A surface that mixes exposed nonpolar side chains with charged groups and loop backbone poses a problem of balance: a partner has to cover it closely while paying for every polar group it takes out of water. The site studied here, on a UspA domain protein from Actinomycetes, was such a surface, and its partner was a helical minibinder of 77 residues.

Target sequence: MTEERVYTIVVGIDGSPASKEALRWALWHAGLTRGSVTALMAWDTPLIYNWEVPGLEDFAATTARYLDKVINEVGGQTSIPISKEVAQAHPARALLDAARDKEADLLVVGNRGHGGLTEALLGSVSQHCVHHARCPVVVVRAPH

Starting binder: MSKSKRAQQRFAVKLALMIIEGKEASGVERPEGVPEKSWKRMMRDRDKEYKKAKEEDIPFINALLFINKMEKVIKNQ

Co-folded model of the target and the binder:
Amino acid sequence: MTEERVYTIVVGIDGSPASKEALRWALWHAGLTRGSVTALMAWDTPLIYNWEVPGLEDFAATTARYLDKVINEVGGQTSIPISKEVAQAHPARALLDAARDKEADLLVVGNRGHGGLTEALLGSVSQHCVHHARCPVVVVRAPH
Amino acid sequence: MSKSKRAQQRFAVKLALMIIEGKEASGVERPEGVPEKSWKRMMRDRDKEYKKAKEEDIPFINALLFINKMEKVIKNQ
């Protein structure tokens, strides 16, 4: 007995305009492919891992709530199955690991996250994903 | 680790979470153990990132930028 695989898209979300457009594009593409979307937000503060202070566990919970907010803003009434994932890891590693582990058909990222750095055409996360992913990568530009 | 550095780390995390939650920090008092010079620096830098977060609607990124900056500041004390 053979089950058909659901077309699986992994999308990186950091709340930037480009990542919101990436989610919109992924949902549109999933409609065409009858696929599903995994929306992944990674947060990595490796320099504070050794901080033994209250509030770090609140960061994970706050990240999850923020991801919910973004998903509802972009795809609130969609019929496309969306899985939500939050990872405490470098964003590029989290995305590549998720794409590999889920055997994703497509990895979708914004062309850059926005943190005030404007020199590069691609952010470090999207560039790393393009170099190392074992599946096709779609890089989505933010609208002007 | 000094009590002052730990107090500063705790305060930085609180301020970063408030950025993500869209909360103003104008009423936040200086915590015990945070020197006035450091507190003024933290509040000023946090306000800059908060304003960017409101303008660009990307508060998570700005909270991370703020916390990474404060890690460097606290480490260098």
């Amino acid at each position: 007995m053979t089950e058909e695989r659901v077309y699986t898209i992994v999308v990186g979300i950091d709340g930037s305009p480009a990542s919101k457009e990436a989610l919109r594009w992924a949902l549109w593409h999933a409609g065409l492919t009858r696929g599903s979307v995994t929306a992944l937000m990674a947060w990595d503060t490796p320099l504070i891992y050794n901080w033994e202070v209250p509030g770090l566990e609140d960061f994970a919970a706050t990240t999850a709530r923020y991801l919910d907010k973004v998903i509802n803003e972009v795809g609130g009434q969609t019929s496309i199955p969306i899985s939500k994932e939050v990872a405490q890891a470098h964003p590029a590693r989290a995305l590549l690991d998720a794409a590999r582990d889920k055997e994703a058909d497509l990895l979708v990222v914004g062309n850059r996250g926005h943190g005030g750095l404007t020199e590069a055409l691609l952010g470090s996360v999207s560039q790393h994903c393009v170099h190392h992913a074992r599946c096709p990568v779609v890089v989505v530009r933010a609208p002007h | 680790m000094s009590k002052s550095k730990r107090a500063q780390q705790r305060f930085a995390v609180k301020l970063a979470l408030m950025i993500i939650e869209g909360k103003e920090a104008s009423g936040v008092e200086r915590p015990e153990g945070v020197p006035e010079k450091s507190w003024k620096r933290m509040m000023r830098d946090r306000d800059k990132e908060y304003k960017k977060a409101k303008e660009e609607d990307i508060p998570f990124i700005n909270a991370l930028l703020f916390i990474n900056k404060m890690e460097k500041v606290i480490k260098n004390q």

All structures and outcomes were computed, with each verdict resting on the score of a predicted interface and none on an experiment. Each swap was made in the baseline, the best design up to that point.

## Step 1: Ala12→Phe

Ala12→Phe, in the binder's first helix, was predicted to weaken binding. Alanine had only grazed target Trp51, and the phenylalanine variant could not be placed with confidence. The ring may have lacked room, but no reliable contacts were available to show this.

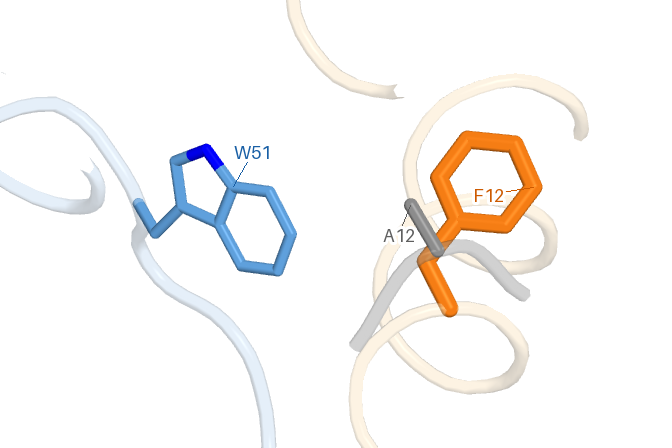
Ala12→Phe beside target Trp51, with the old side chain in gray, the new one in orange and the target in blue. Dashes in these pictures mark polar contacts in a single prediction; the discussion ignores those that don't recur across predictions.

## Step 2: Glu71→Leu

Glu71→Leu, in the third helix, was far superior by the score and became the baseline. Glutamate had lain against target Leu47, Ile48 and Trp51, whereas leucine met Thr45 and Ile48. Removing a charge from such nonpolar surroundings probably lowered the cost of shedding water.

Elsewhere, binder Met1, Gln9 and Ile20 gained contact with target Trp51, Pro54 and Tyr66, respectively. Binder Arg6 lost its hydrogen bond to the target's Glu52 backbone, and binder Val13 left Trp51.

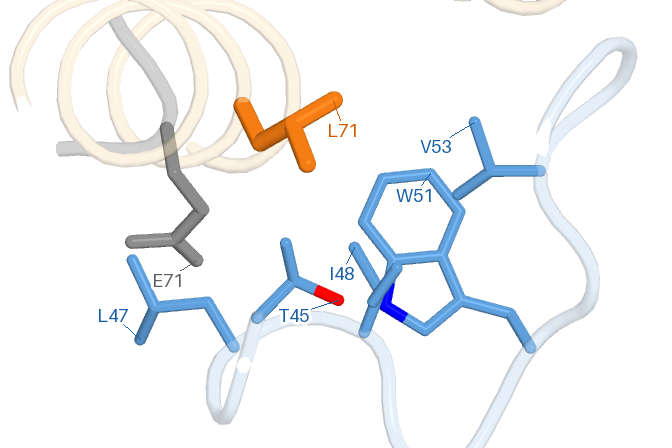
Glu71→Leu among target Thr45, Leu47, Ile48, Trp51 and Val53.

## Step 3: Ile67→Leu

Predicted binding was essentially unchanged by Ile67→Leu, and isoleucine stayed. This third-helix residue had brushed target Thr45 and Phe59, while leucine rested more fully on Phe59. The closer contact brought no evident advantage.

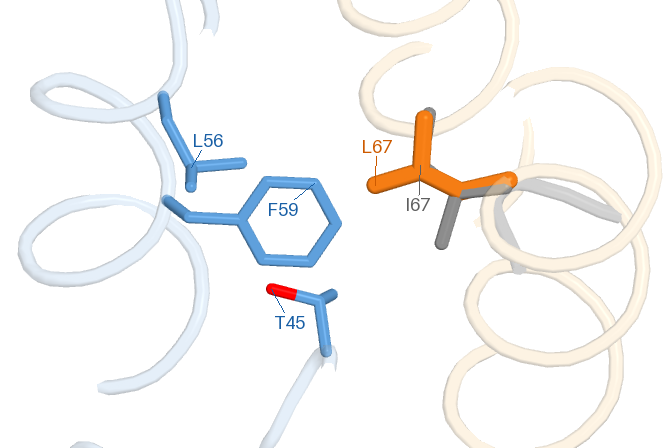
Ile67→Leu with target Thr45, Leu56 and Phe59.

## Step 4: Arg6→Lys

Arg6→Lys, in the first helix, scored about level with the baseline and was not kept. Arginine had skimmed target Glu52 and Pro54. Lysine retained the charge and a faint touch on Pro54, although binder Gln9 lost its contact with that proline. Position 6 appeared peripheral.

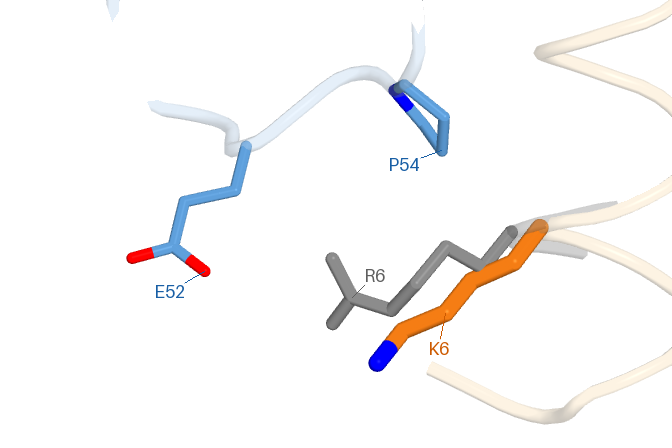
Arg6→Lys near target Glu52 and Pro54.

## Step 5: Phe60→Tyr

Phe60→Tyr was predicted to weaken binding greatly. Early in the third helix, phenylalanine had nestled among target Asp14, Met41, Ala42, Trp43, Thr63 and Tyr66. Tyrosine formed a hydrogen bond to Thr63 and reached Phe59, but left Asp14 and Ala42. Binder Asn68 also lost its hydrogen bond to the target's Asp44 backbone, and binder Glu56 and Lys72 parted from target His114 and Leu47. Accommodating the hydroxyl seemed to disturb more than its new bond repaid.

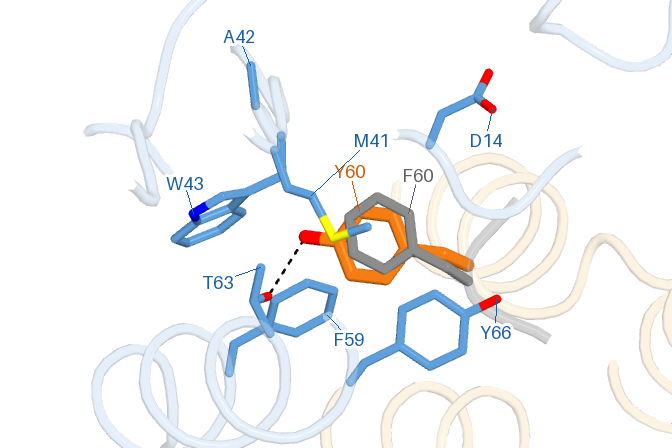
Phe60→Tyr among target Asp14, Met41, Ala42, Trp43, Phe59, Thr63 and Tyr66.

## Step 6: Arg10→Phe

With Arg10→Phe in the first helix, predicted binding was reduced. Arginine had leaned on target Pro54, and the ring covered both Pro54 and Gly55, while binder Glu56 lost touch with target His114. The local contacts did not explain the decline.

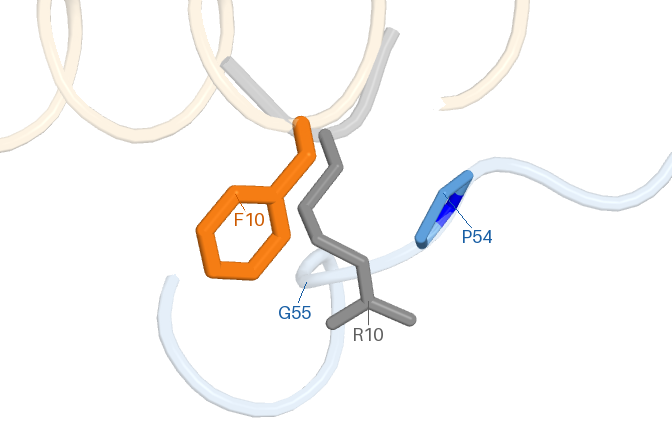
Arg10→Phe beside target Pro54 and Gly55.

## Step 7: Ile61→Tyr

Ile61→Tyr was far inferior by the score. From the third helix, isoleucine had fitted against Asp14 and Ser16 in a target loop. Tyrosine lay instead on target His114 and Gly115, and binder Glu56 and Leu71 lost their respective contacts with His114 and Thr45. The ring was probably too large for the original niche.

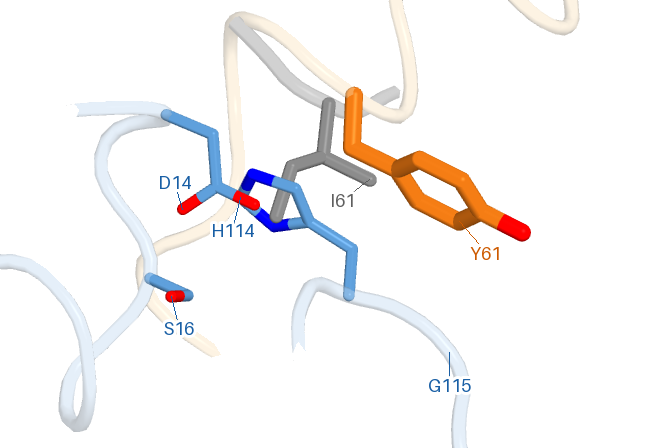
Ile61→Tyr with target Asp14, Ser16, His114 and Gly115.

## Step 8: Leu17→Ile

Leu17→Ile, in the first helix, was predicted to strengthen binding greatly, and it joined Leu71 in the baseline. Both isomers touched target Asp58, Phe59 and Thr62. Binder Ala16 gained contact with Phe59, while binder Glu21 and Glu56 drew away from target Thr62 and His114. Branching nearer the backbone may have seated the helix better against Phe59, though the contacts scarcely accounted for so large a gain.

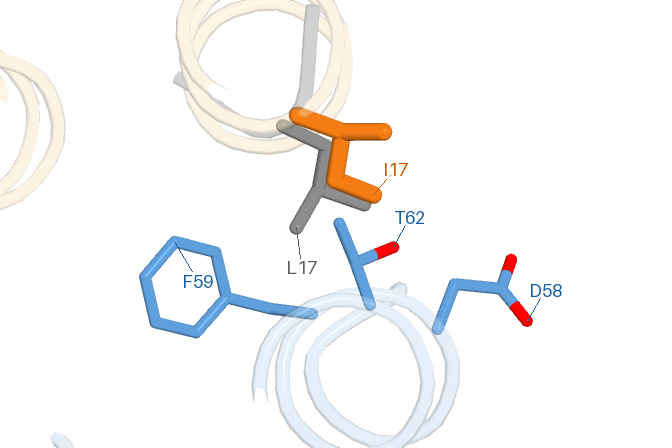
Leu17→Ile against target Asp58, Phe59 and Thr62.

## Step 9: Phe60→Gly

Predicted binding was sharply reduced by Phe60→Gly. The ring had engaged target Asp14, Met41, Trp43, Thr63 and Tyr66, and without it no dependable arrangement emerged. Glycine presumably left this largely nonpolar pocket empty, and it may also have loosened the helix.

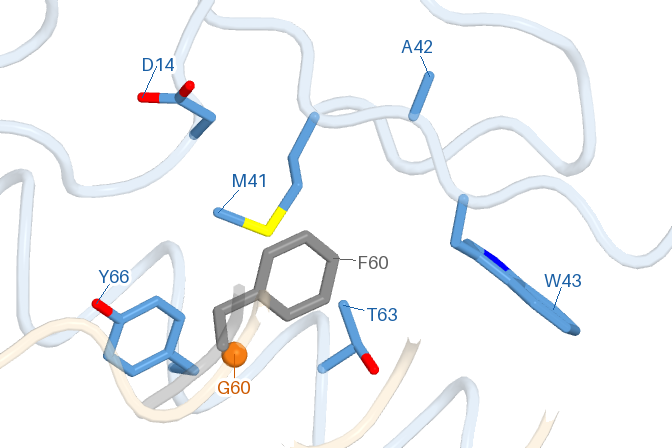
Phe60→Gly with target Asp14, Met41, Ala42, Trp43, Thr63 and Tyr66.

## Step 10: Leu71→Ile

The swap Leu71→Ile was inferior by the score. In the current baseline, leucine rested on target Val53. Isoleucine met Leu47 instead, and binder Gln9 came off target Pro54. Since the isomers are similarly hydrophobic, shape appeared to matter here as well.

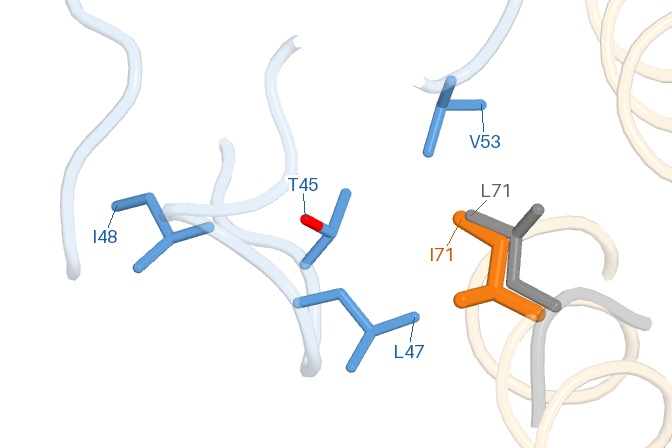
Leu71→Ile among target Thr45, Leu47, Ile48 and Val53.

## Step 11: Lys72→Gln

Lys72→Gln left predicted binding about the same and was not adopted. Late in the third helix, lysine had only just reached target Leu47, and glutamine made no lasting contact. The positive charge seemed to contribute little.

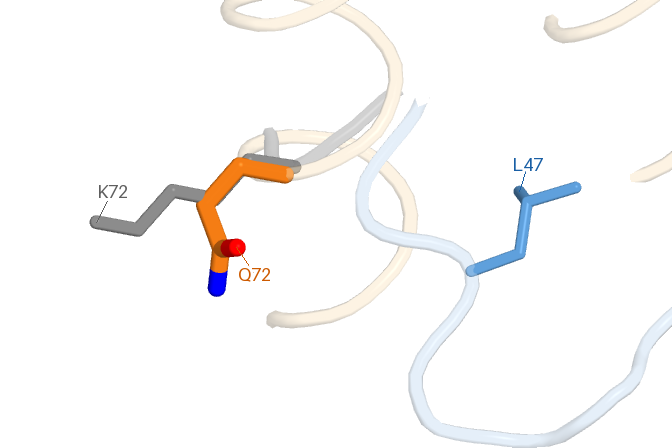
Lys72→Gln near target Leu47.

## Step 12: Ile61→Glu

Ile61→Glu was predicted to weaken binding. Isoleucine had fitted against target Asp14, Ser16 and His114. Glutamate formed a salt bridge with target Arg112, but brought its negative charge close to Asp14. Repulsion and lost packing probably outweighed the new ion pair.

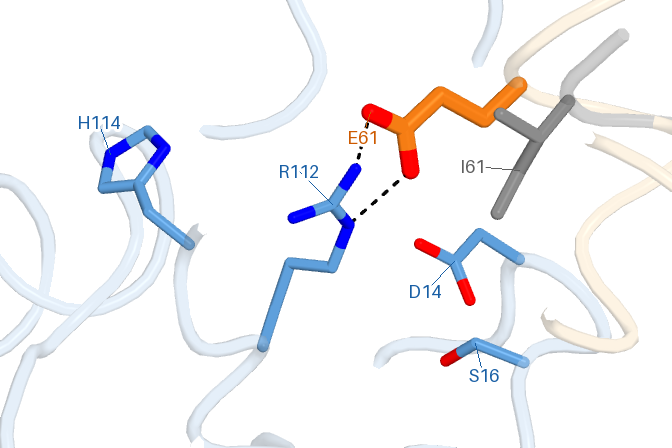
Ile61→Glu with target Asp14, Ser16, Arg112 and His114.

## Step 13: Val13→Thr

In the first helix, Val13→Thr reduced predicted binding. Valine had sat on target Gly55. Threonine, of nearly the same shape, kept that contact and added a hydrogen bond to the backbone of Pro54. Taking its hydroxyl out of water may have cost more than the bond returned.

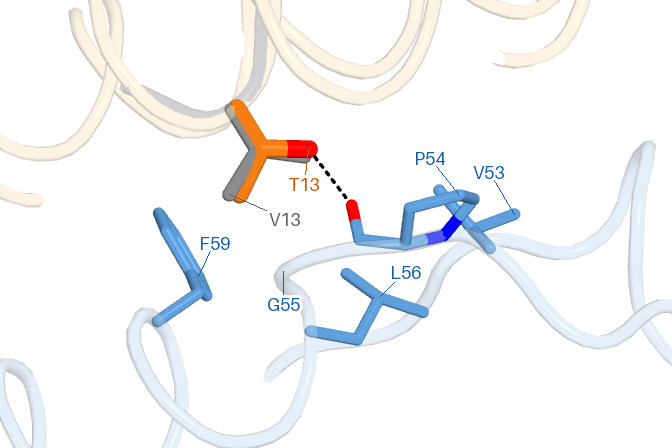
Val13→Thr beside target Val53, Pro54, Gly55, Leu56 and Phe59.

## Step 14: Ile61→Trp

By the score, Ile61→Trp was inferior to the baseline. Tryptophan retained isoleucine's contact with target His114 but gave up Asp14 and Ser16, and binder Phe60 also lost Asp14. Like tyrosine and glutamate, it failed to reproduce the packing on that loop, which suggested a preference for a compact aliphatic group.

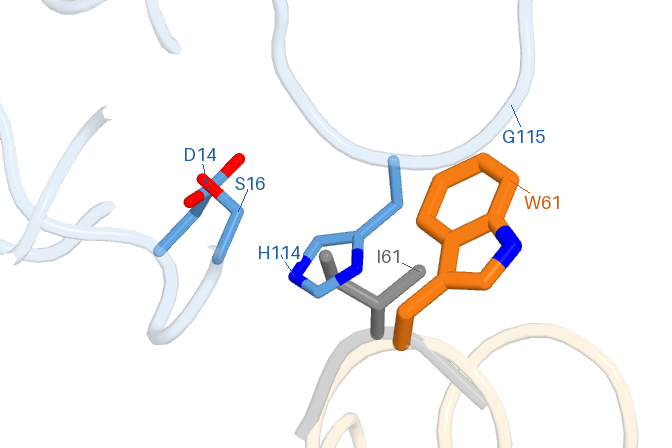
Ile61→Trp with target Asp14, Ser16, His114 and Gly115.

## Step 15: Lys72→Tyr

After Lys72→Tyr, predicted binding was practically unchanged, so lysine remained. Tyrosine settled on target Leu47, which lysine had merely grazed. Together with the glutamine result, this pointed to a tolerant position at the rim.

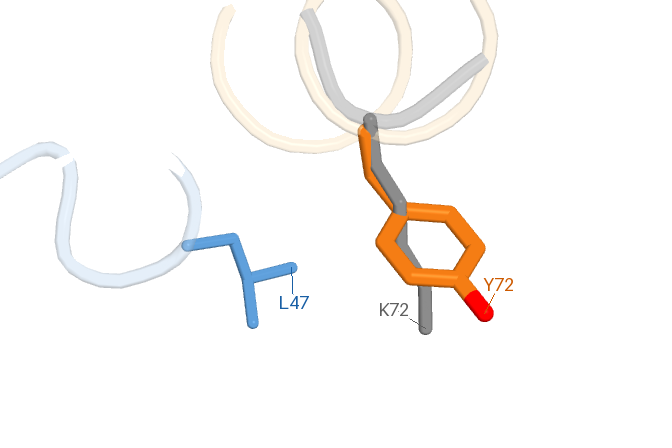
Lys72→Tyr beside target Leu47.

## Step 16: Leu71→Lys

Leu71→Lys was predicted to weaken binding severely. Leucine's contact with target Val53 gave way to a glancing touch on Leu47. Binder Gln9 and Ala16 separated from target Pro54 and Phe59, and binder Asn68 lost its hydrogen bond to the target's Asp44 backbone. With glutamate and lysine both far behind leucine, this patch appeared to disfavor charge of either sign.

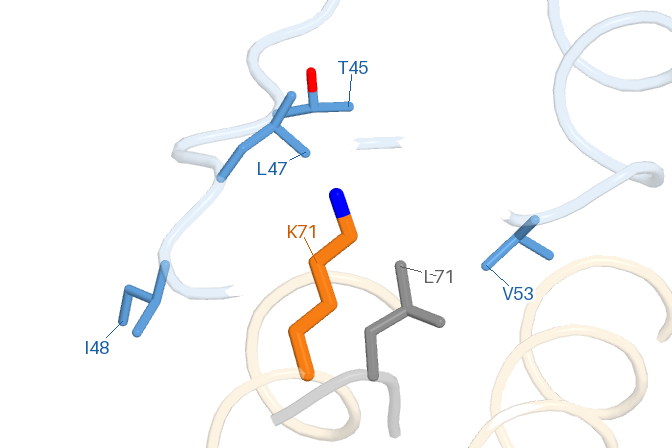
Leu71→Lys among target Thr45, Leu47, Ile48 and Val53.

## Step 17: Asp57→His

Asp57→His, in the loop before the third helix, was inferior by the score. Aspartate had formed a salt bridge with target Lys20, despite lying near the like charge of target Glu73. Histidine only brushed Gly15 and Lys20. Binder Ile58 took over the contact with target Ser16 from Ile61, and binder Asn68 reached target Pro46. The salt bridge was probably worth more than these gains and the relief from repulsion.

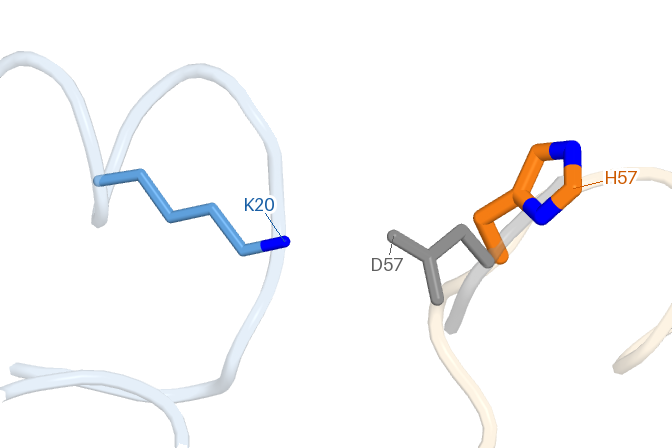
Asp57→His near target Lys20.

## The resulting design

The best design carried Glu71→Leu + Leu17→Ile. It was far superior to the start by the score, and its interface was predicted with confidence.

Final binder: MSKSKRAQQRFAVKLAIMIIEGKEASGVERPEGVPEKSWKRMMRDRDKEYKKAKEEDIPFINALLFINKMLKVIKNQ

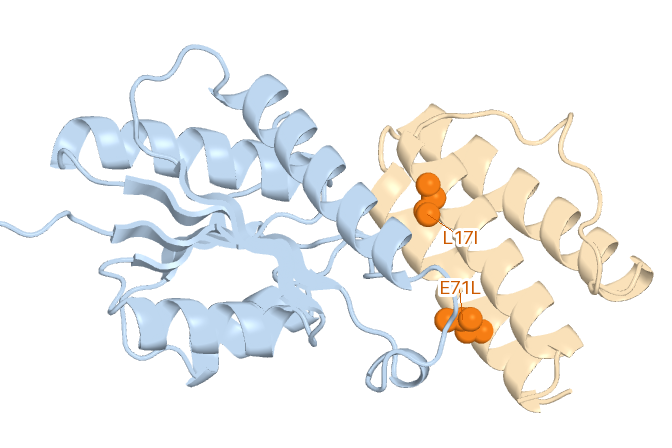
The whole final complex, with the target in pale blue, the binder in pale orange and the side chains from Glu71→Leu + Leu17→Ile as orange spheres.

The predictions favored a binder with closely fitted nonpolar side chains on its first and third helices. In the third, they favored phenylalanine at 60 in the pocket lined by target Met41, Trp43 and Tyr66, a compact isoleucine at 61 against target Asp14 and Ser16, and leucine at 71 by target Val53. In the first, they favored valine at 13 over target Gly55 and isoleucine at 17 by target Phe59, with arginine preferred to phenylalanine at 10. Aspartate at 57 supplied a salt bridge to target Lys20. Binder Ala16, Ile20 and Leu64 also covered Phe59, and binder Glu21 paired with target Arg65, but these positions were not varied.

Binder positions 6, 67 and 72 tolerated the swaps tried. The predictions argued against charge or isoleucine at 71, aromatic bulk at 12 or 61, an acid at 61, and removal of the ring at 60. They also disfavored hydroxyls at 13 and 60, even though each made a new hydrogen bond.